The binder covers a chemically mixed patch on its target, a mannose-6-phosphate isomerase-like protein of the cupin superfamily from Clostridia. A helical stretch presents neighbouring phenylalanines and basic side chains, while nearby strands and loops offer cysteines, charged residues and backbone groups.

Target sequence: MNIYDCGDNPFVTNLKRETFFNNNFRTTRWTGANLQLTLMCIPPNSEIGLEMHPHLDQFLYIECGGGLMMMGNQKDYLKYQYNVSSQSAIIIPAGTWHNLKNNGCCDLKLFSIYAPPQHPFGTVHHTKFDSDNSGY

Starting design, a helical minibinder of 76 residues: NLEEIIEEVIEEFAEKGQEVAEELGDETMAELILEEIEKVRKELMRNPARLDLAMEILKEMIEEAVENAKKKKKQQ

The two are predicted to dock like this:
Amino acid sequence: MNIYDCGDNPFVTNLKRETFFNNNFRTTRWTGANLQLTLMCIPPNSEIGLEMHPHLDQFLYIECGGGLMMMGNQKDYLKYQYNVSSQSAIIIPAGTWHNLKNNGCCDLKLFSIYAPPQHPFGTVHHTKFDSDNSGY
Amino acid sequence: NLEEIIEEVIEEFAEKGQEVAEELGDETMAELILEEIEKVRKELMRNPARLDLAMEILKEMIEEAVENAKKKKKQQ
């Protein structure tokens, strides 16, 4: 459990700074009843990982770096593919298979909002491996 | 070389932050600025190509620290 998740309290932050300093694969920053703010850092040649959330929408905003965003309604065919970079906003509707790959040479820094929350209050995944092994 | 450039930029911002903190008589501000500069230095060693972004962040942080110090004096 991390000390940076402010729970459902009133909250203001600077996301450019927050993502710049975040080196965890995922850090929950604010967790309430209806949405959750997380910070993410994806190292070069890594990815968020192929997944689908049947009961939530997800918003991603790229603060620094870039990559390939892939989305689709079939696990094995991600029809929508976009190059994303700083200031790209990405909306992933419920039921949409997706993955974001960092095909650049530097860390990809972003924040994500889940609506409703996806991860437990105070979650930290230091690496993608930690994230892959936490989801039971 | 990029590492030398990064260290020069970090040192320059440290000197600016300390100078401003002395002008305003706010030792807590000086400590906060130096702490944030160290965080930026560590991140730049991890991601050296982000120097321009780091400079922007440091500039904004110093400006905010000055504004907060001015508010504190005004409220006193």

The binder's second and third helices meet the target's F20 and F21, its third helix also faces K16 and R17, and the loop between them lies by the target's C64 and D107. Each step substitutes binder residues in the best design so far and is compared with it. All structures and binding changes here are a computational model's predictions, not observations.

What does R50Y do in the binder's loop, where arginine rests on the target's C64 and hydrogen bonds to the D107 backbone?

Prediction: The modelled interface improves greatly, and Y50 is carried forward. Tyrosine keeps those contacts, spreads over the target's G65 and C106, and adds a hydrogen bond to the G65 backbone. A flat ring with a polar tip probably suits this mix of small residues and accessible backbone.

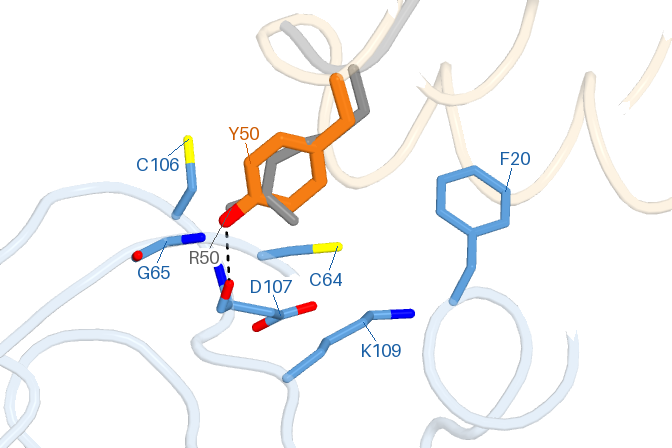
R50Y near the target's C64, G65, C106 and D107, with the old side chain gray, the new one orange and target residues blue. Throughout, dashed lines are the polar contacts of just the one model drawn; the text follows the consensus of the predictions, so the two can differ.

What follows from E43S in the second helix, where glutamate touches the target's F20, hydrogen bonds to N23 and forms a salt bridge with K109?

Prediction: The variant scores below the best design so far. Serine still touches the target's F20 and bonds to its backbone, but loses N23 and K109. It may be too small to offer much in exchange.

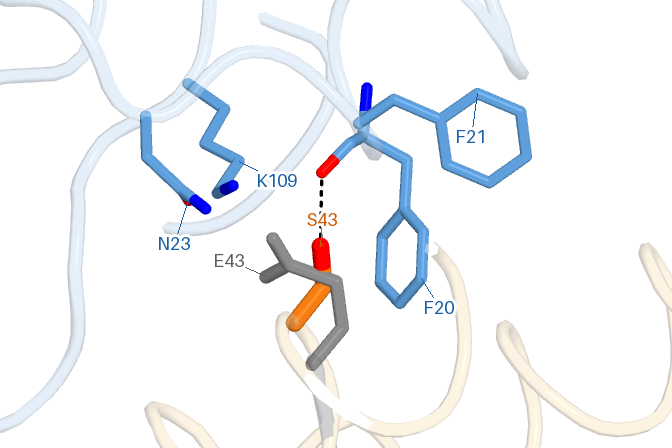
E43S with the target's F20, F21, N23 and K109.

How does I57V fare in the third helix, where isoleucine lies against the target's K16, R17, F20 and F21?

Prediction: It is predicted to bind much worse. Valine keeps the phenylalanines but no longer reaches the target's K16 and R17. Isoleucine's extra carbon probably fills the space beside their hydrocarbon stems.

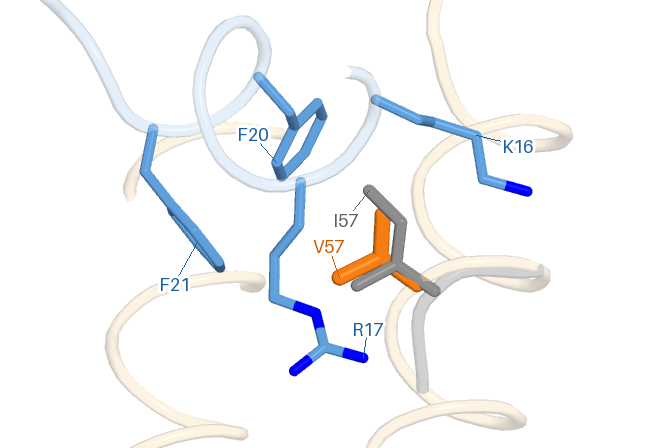
I57V with the target's K16, R17, F20 and F21.

What does R46T change in the second helix, where arginine hydrogen bonds to the target's N23 and forms a salt bridge with D107?

Prediction: The designs come out about level, and R46 stays. Threonine only grazes the target's D107, so the contacts do not explain why losing both polar links costs so little.

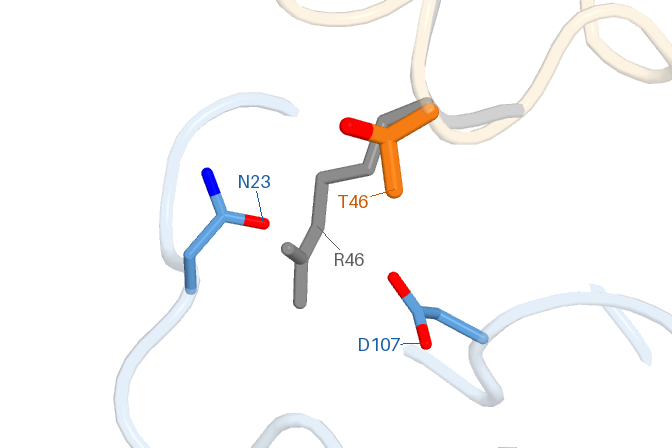
R46T with the target's N23 and D107.

What happens with E56D, I57F and E64D together in the third helix? The glutamates pair with the target's K16 and R17, respectively, and isoleucine touches both as well as F20 and F21.

Prediction: The modelled interface deteriorates. Neither aspartate holds a steady contact, F57 misses the target's F21, and the binder's E60 loses its salt bridges. Shorter acids and a bulkier ring could each contribute, but their effects cannot be separated.

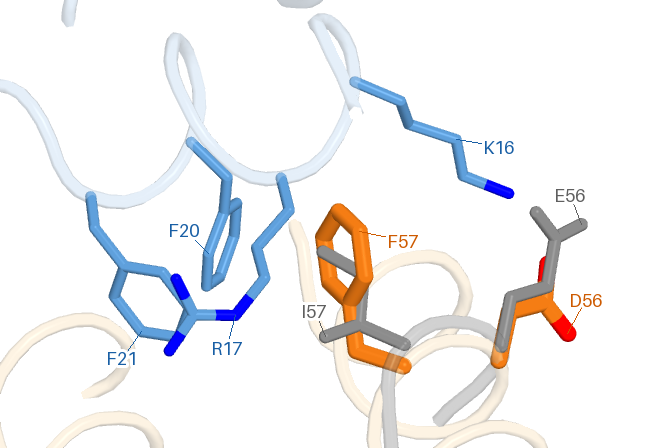
I57F and E56D with the target's K16, R17, F20 and F21.

What is the effect of A54I in the third helix, where alanine just brushes the target's F20?

Prediction: It comes out behind in the prediction. Isoleucine packs against F20, but the binder's L53 loses the target's K16 and its I57 loses R17. The added bulk seems to nudge the helix away from other partners.

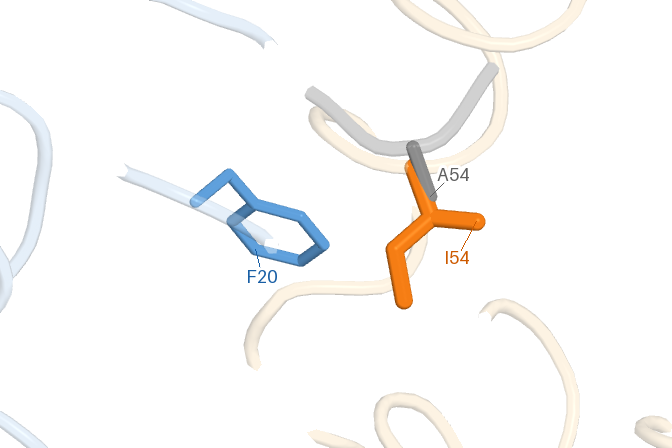
A54I with the target's F20.

How does L53V fare in the same helix, where leucine contacts the target's K16 and F20?

Prediction: It is predicted to stabilize the complex, and V53 is kept. Valine retains both contacts and adds the target's C64, while R17 trades the binder's E60 and E64 for E36 as its salt-bridge partner. The compact side chain may let the helix settle more snugly.

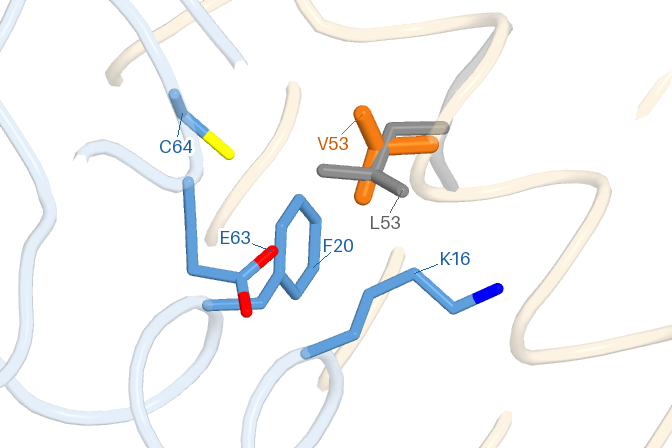
L53V with the target's K16, F20, E63 and C64.

What comes of V40A in the second helix, where valine touches the target's F21?

Prediction: Predicted binding is essentially unchanged, and V40 stays. Alanine still reaches F21, which suggests that a small nonpolar group is enough here.

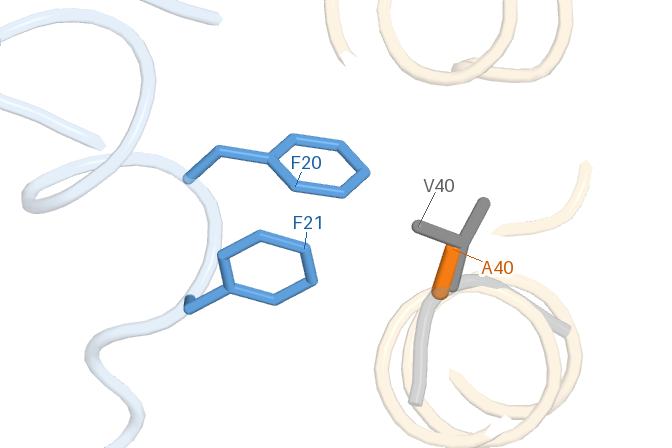
V40A with the target's F20 and F21.

What do E43K, N47Q and A54R do together? The glutamate contacts the target's F20, N23 and K109, the loop asparagine hydrogen bonds to D107 and its backbone, and the alanine touches F20.

Prediction: The variant scores far below the best design so far, and the model cannot place it reliably on the target. Charge reversal near the target's K109, a longer amide and crowding at F20 are all possible causes.

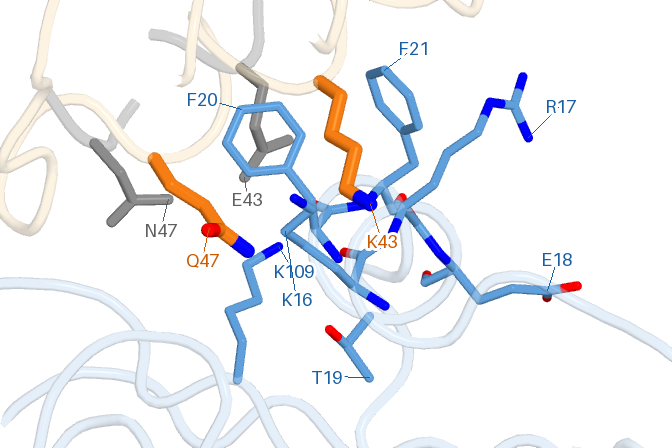
E43K and N47Q, laid onto the earlier design's pose, with the target's K16, R17, F20, F21 and K109.

And what of V40F, E43F and Y50L? The valine touches the target's F21, the glutamate meets F20, N23 and K109, and the tyrosine covers C64, G65, C106 and D107.

Prediction: The set is predicted to destabilize the complex severely, leaving no dependable binding arrangement. Leucine lacks tyrosine's hydroxyl and the new rings may crowd the target's phenylalanines, but no single substitution can be blamed.

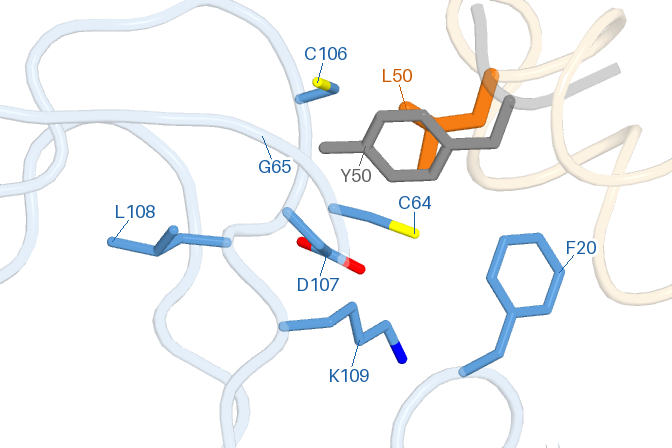
Y50L with the target's F20, C64, G65, C106, D107 and K109.

What does N47T do in the loop, where asparagine hydrogen bonds to both the side chain and the backbone of the target's D107?

Prediction: The modelled interface deteriorates sharply. Threonine touches the target's C106 but makes neither bond. Its hydroxyl probably cannot replace an amide, which both donates and accepts hydrogen bonds farther from the main chain.

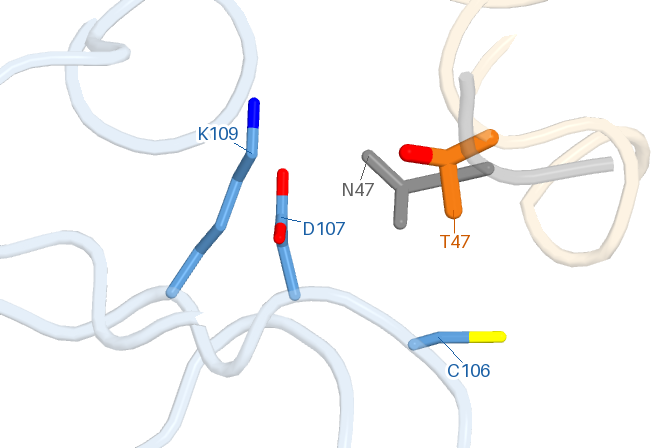
N47T with the target's C106, D107 and K109.

How does N47H fare, replacing the same asparagine at the target's D107?

Prediction: It comes out far behind in the prediction. Histidine contacts the target's C106 and D107 and bonds to the D107 side chain, but not to its backbone. Threonine also loses that backbone bond, suggesting that asparagine's exact geometry matters.

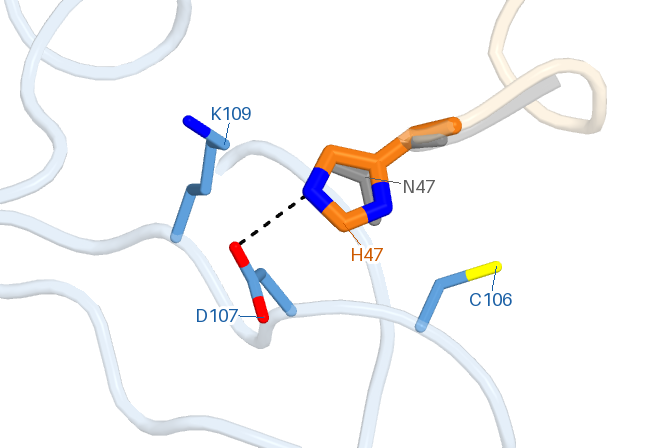
N47H with the target's C106, D107 and K109.

What follows from A54V, with alanine now resting against the target's F20?

Prediction: The variant is predicted to bind worse. Valine also touches F20, while the binder's E36 loses the target's R17 and F21. As with isoleucine, a branched side chain seems to take more room than this spot allows.

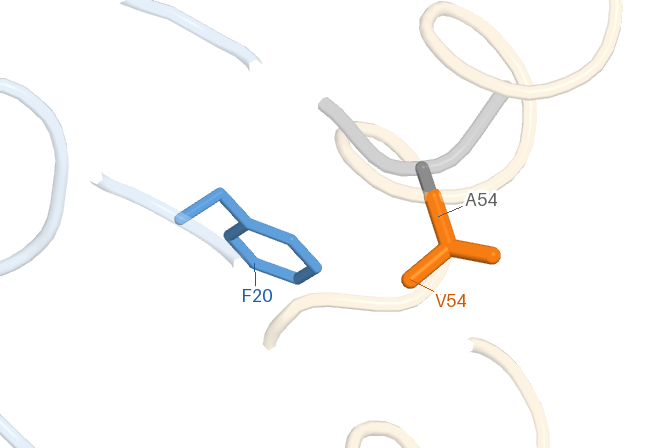
A54V with the target's F20.

What is the effect of R46S, replacing the arginine that links to the target's N23 and D107?

Prediction: It scores far below the best design so far. Serine makes no lasting contact with the target. Threonine gave up the same links at little cost, however, so their loss is an incomplete explanation. Threonine's extra methyl group, or the intervening L53V substitution, may matter.

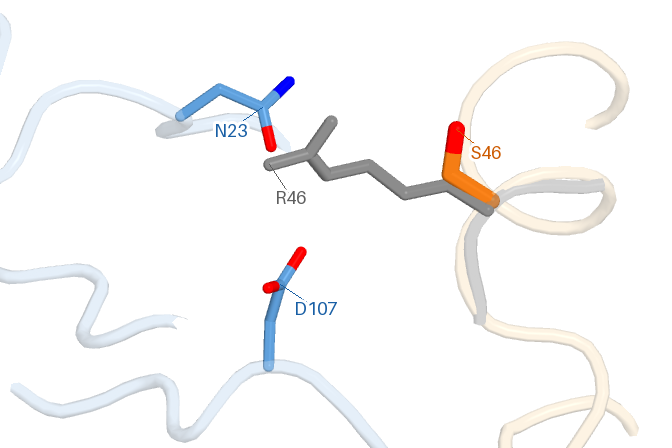
R46S with the target's N23 and D107.

What happens when E43S, R46F and E56L are combined? The original residues form salt bridges with the target's K109, D107 and K16, respectively, and E43 and R46 also bond to N23.

Prediction: The combination is predicted to destabilize the complex strongly. S43 touches the target's F20, F46 only skims N23 and D107, and L56 finds no steady partner. Polar links are lost with little packing in return, though each substitution's share is unknown.

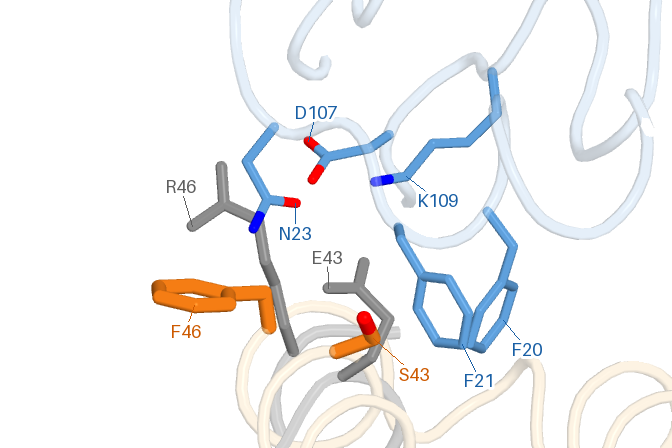
E43S and R46F with the target's F20, F21, N23, D107 and K109.

How does A54D fare at the alanine facing the target's F20?

Prediction: It is predicted to bind far worse, and no reliable placement emerges. Aspartate would probably press a larger, charged group against a nonpolar ring, at the cost of its contact with water.

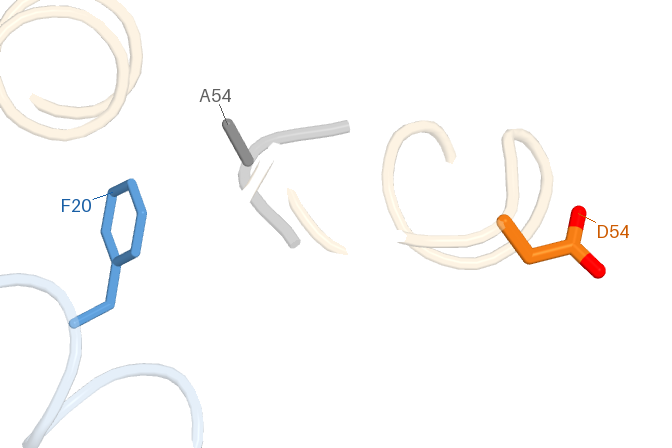
A54D, laid onto the earlier design's pose, with the target's F20.

What does A54R do alone, at that same contact with the target's F20?

Prediction: It falls far behind in the prediction, again without a trustworthy pose. Arginine can stack on aromatic rings, but probably lacks room here. This substitution could by itself account for the result of combining it with E43K and N47Q.

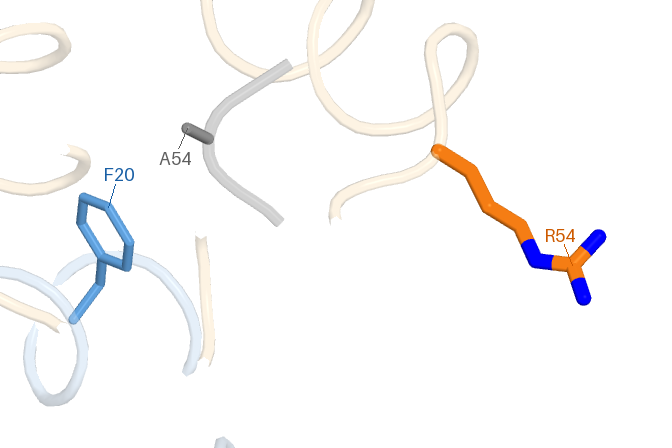
A54R, laid onto the earlier design's pose, with the target's F20.

What comes of E43I, A49P and A54G together? The glutamate contacts the target's F20, N23 and K109 and sits near the like-charged D107, the loop's A49 grazes C106, and A54 touches F20.

Prediction: The modelled interface improves, and all three substitutions are kept. I43 packs against the target's F20 and F21, P49 meets C106, G54 only brushes F20, and the binder's L44 now reaches F20 too. More nonpolar packing, relief of charge repulsion, a stiffer loop or extra room could each help, but none is tested alone.

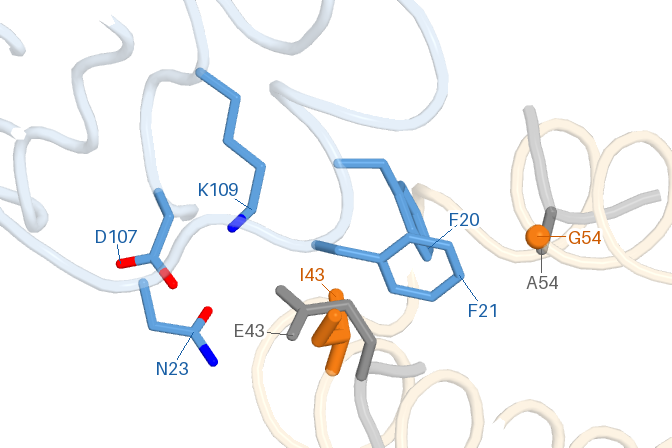
E43I and A54G with the target's F20, F21, N23, D107 and K109.

This is the best design overall. It carries E43I, A49P, R50Y, L53V and A54G, and is predicted to bind far better than the starting design, with a confidently modelled interface.

Final sequence: NLEEIIEEVIEEFAEKGQEVAEELGDETMAELILEEIEKVRKILMRNPPYLDVGMEILKEMIEEAVENAKKKKKQQ

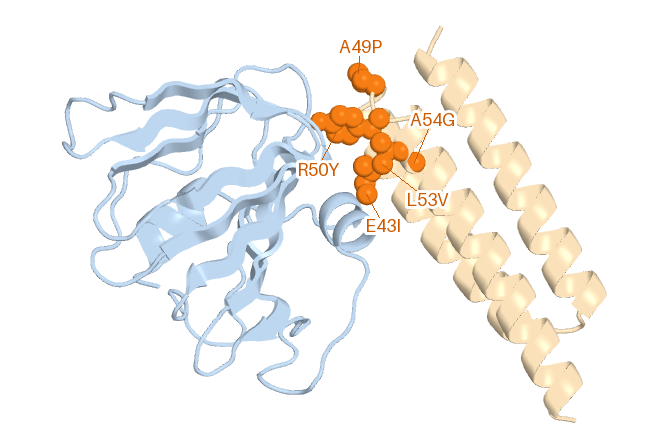
The whole final complex, with the target pale blue, the binder pale orange and side chains that differ from the start as orange spheres.

What does this target want from a binder?

The predictions favor close nonpolar packing around the target's F20 and F21, with isoleucine at binder position 57, a compact valine at 53, and valine or alanine at 40. Isoleucine at 43, proline at 49 and glycine at 54 are supported only as a set. In the binder's loop, the model prefers asparagine at 47 and tyrosine at 50, which hydrogen bond to the target's backbone at D107 and, for tyrosine, G65. Arginine at 46 remains the safer choice opposite the target's D107, and glutamates at 56, 60 and 64 complement the target's K16 and R17, although their individual value is untested.

The predictions argue against anything larger than alanine at 54, especially a charged residue, against shortening I57 or replacing N47, and against serine at 43 or 46.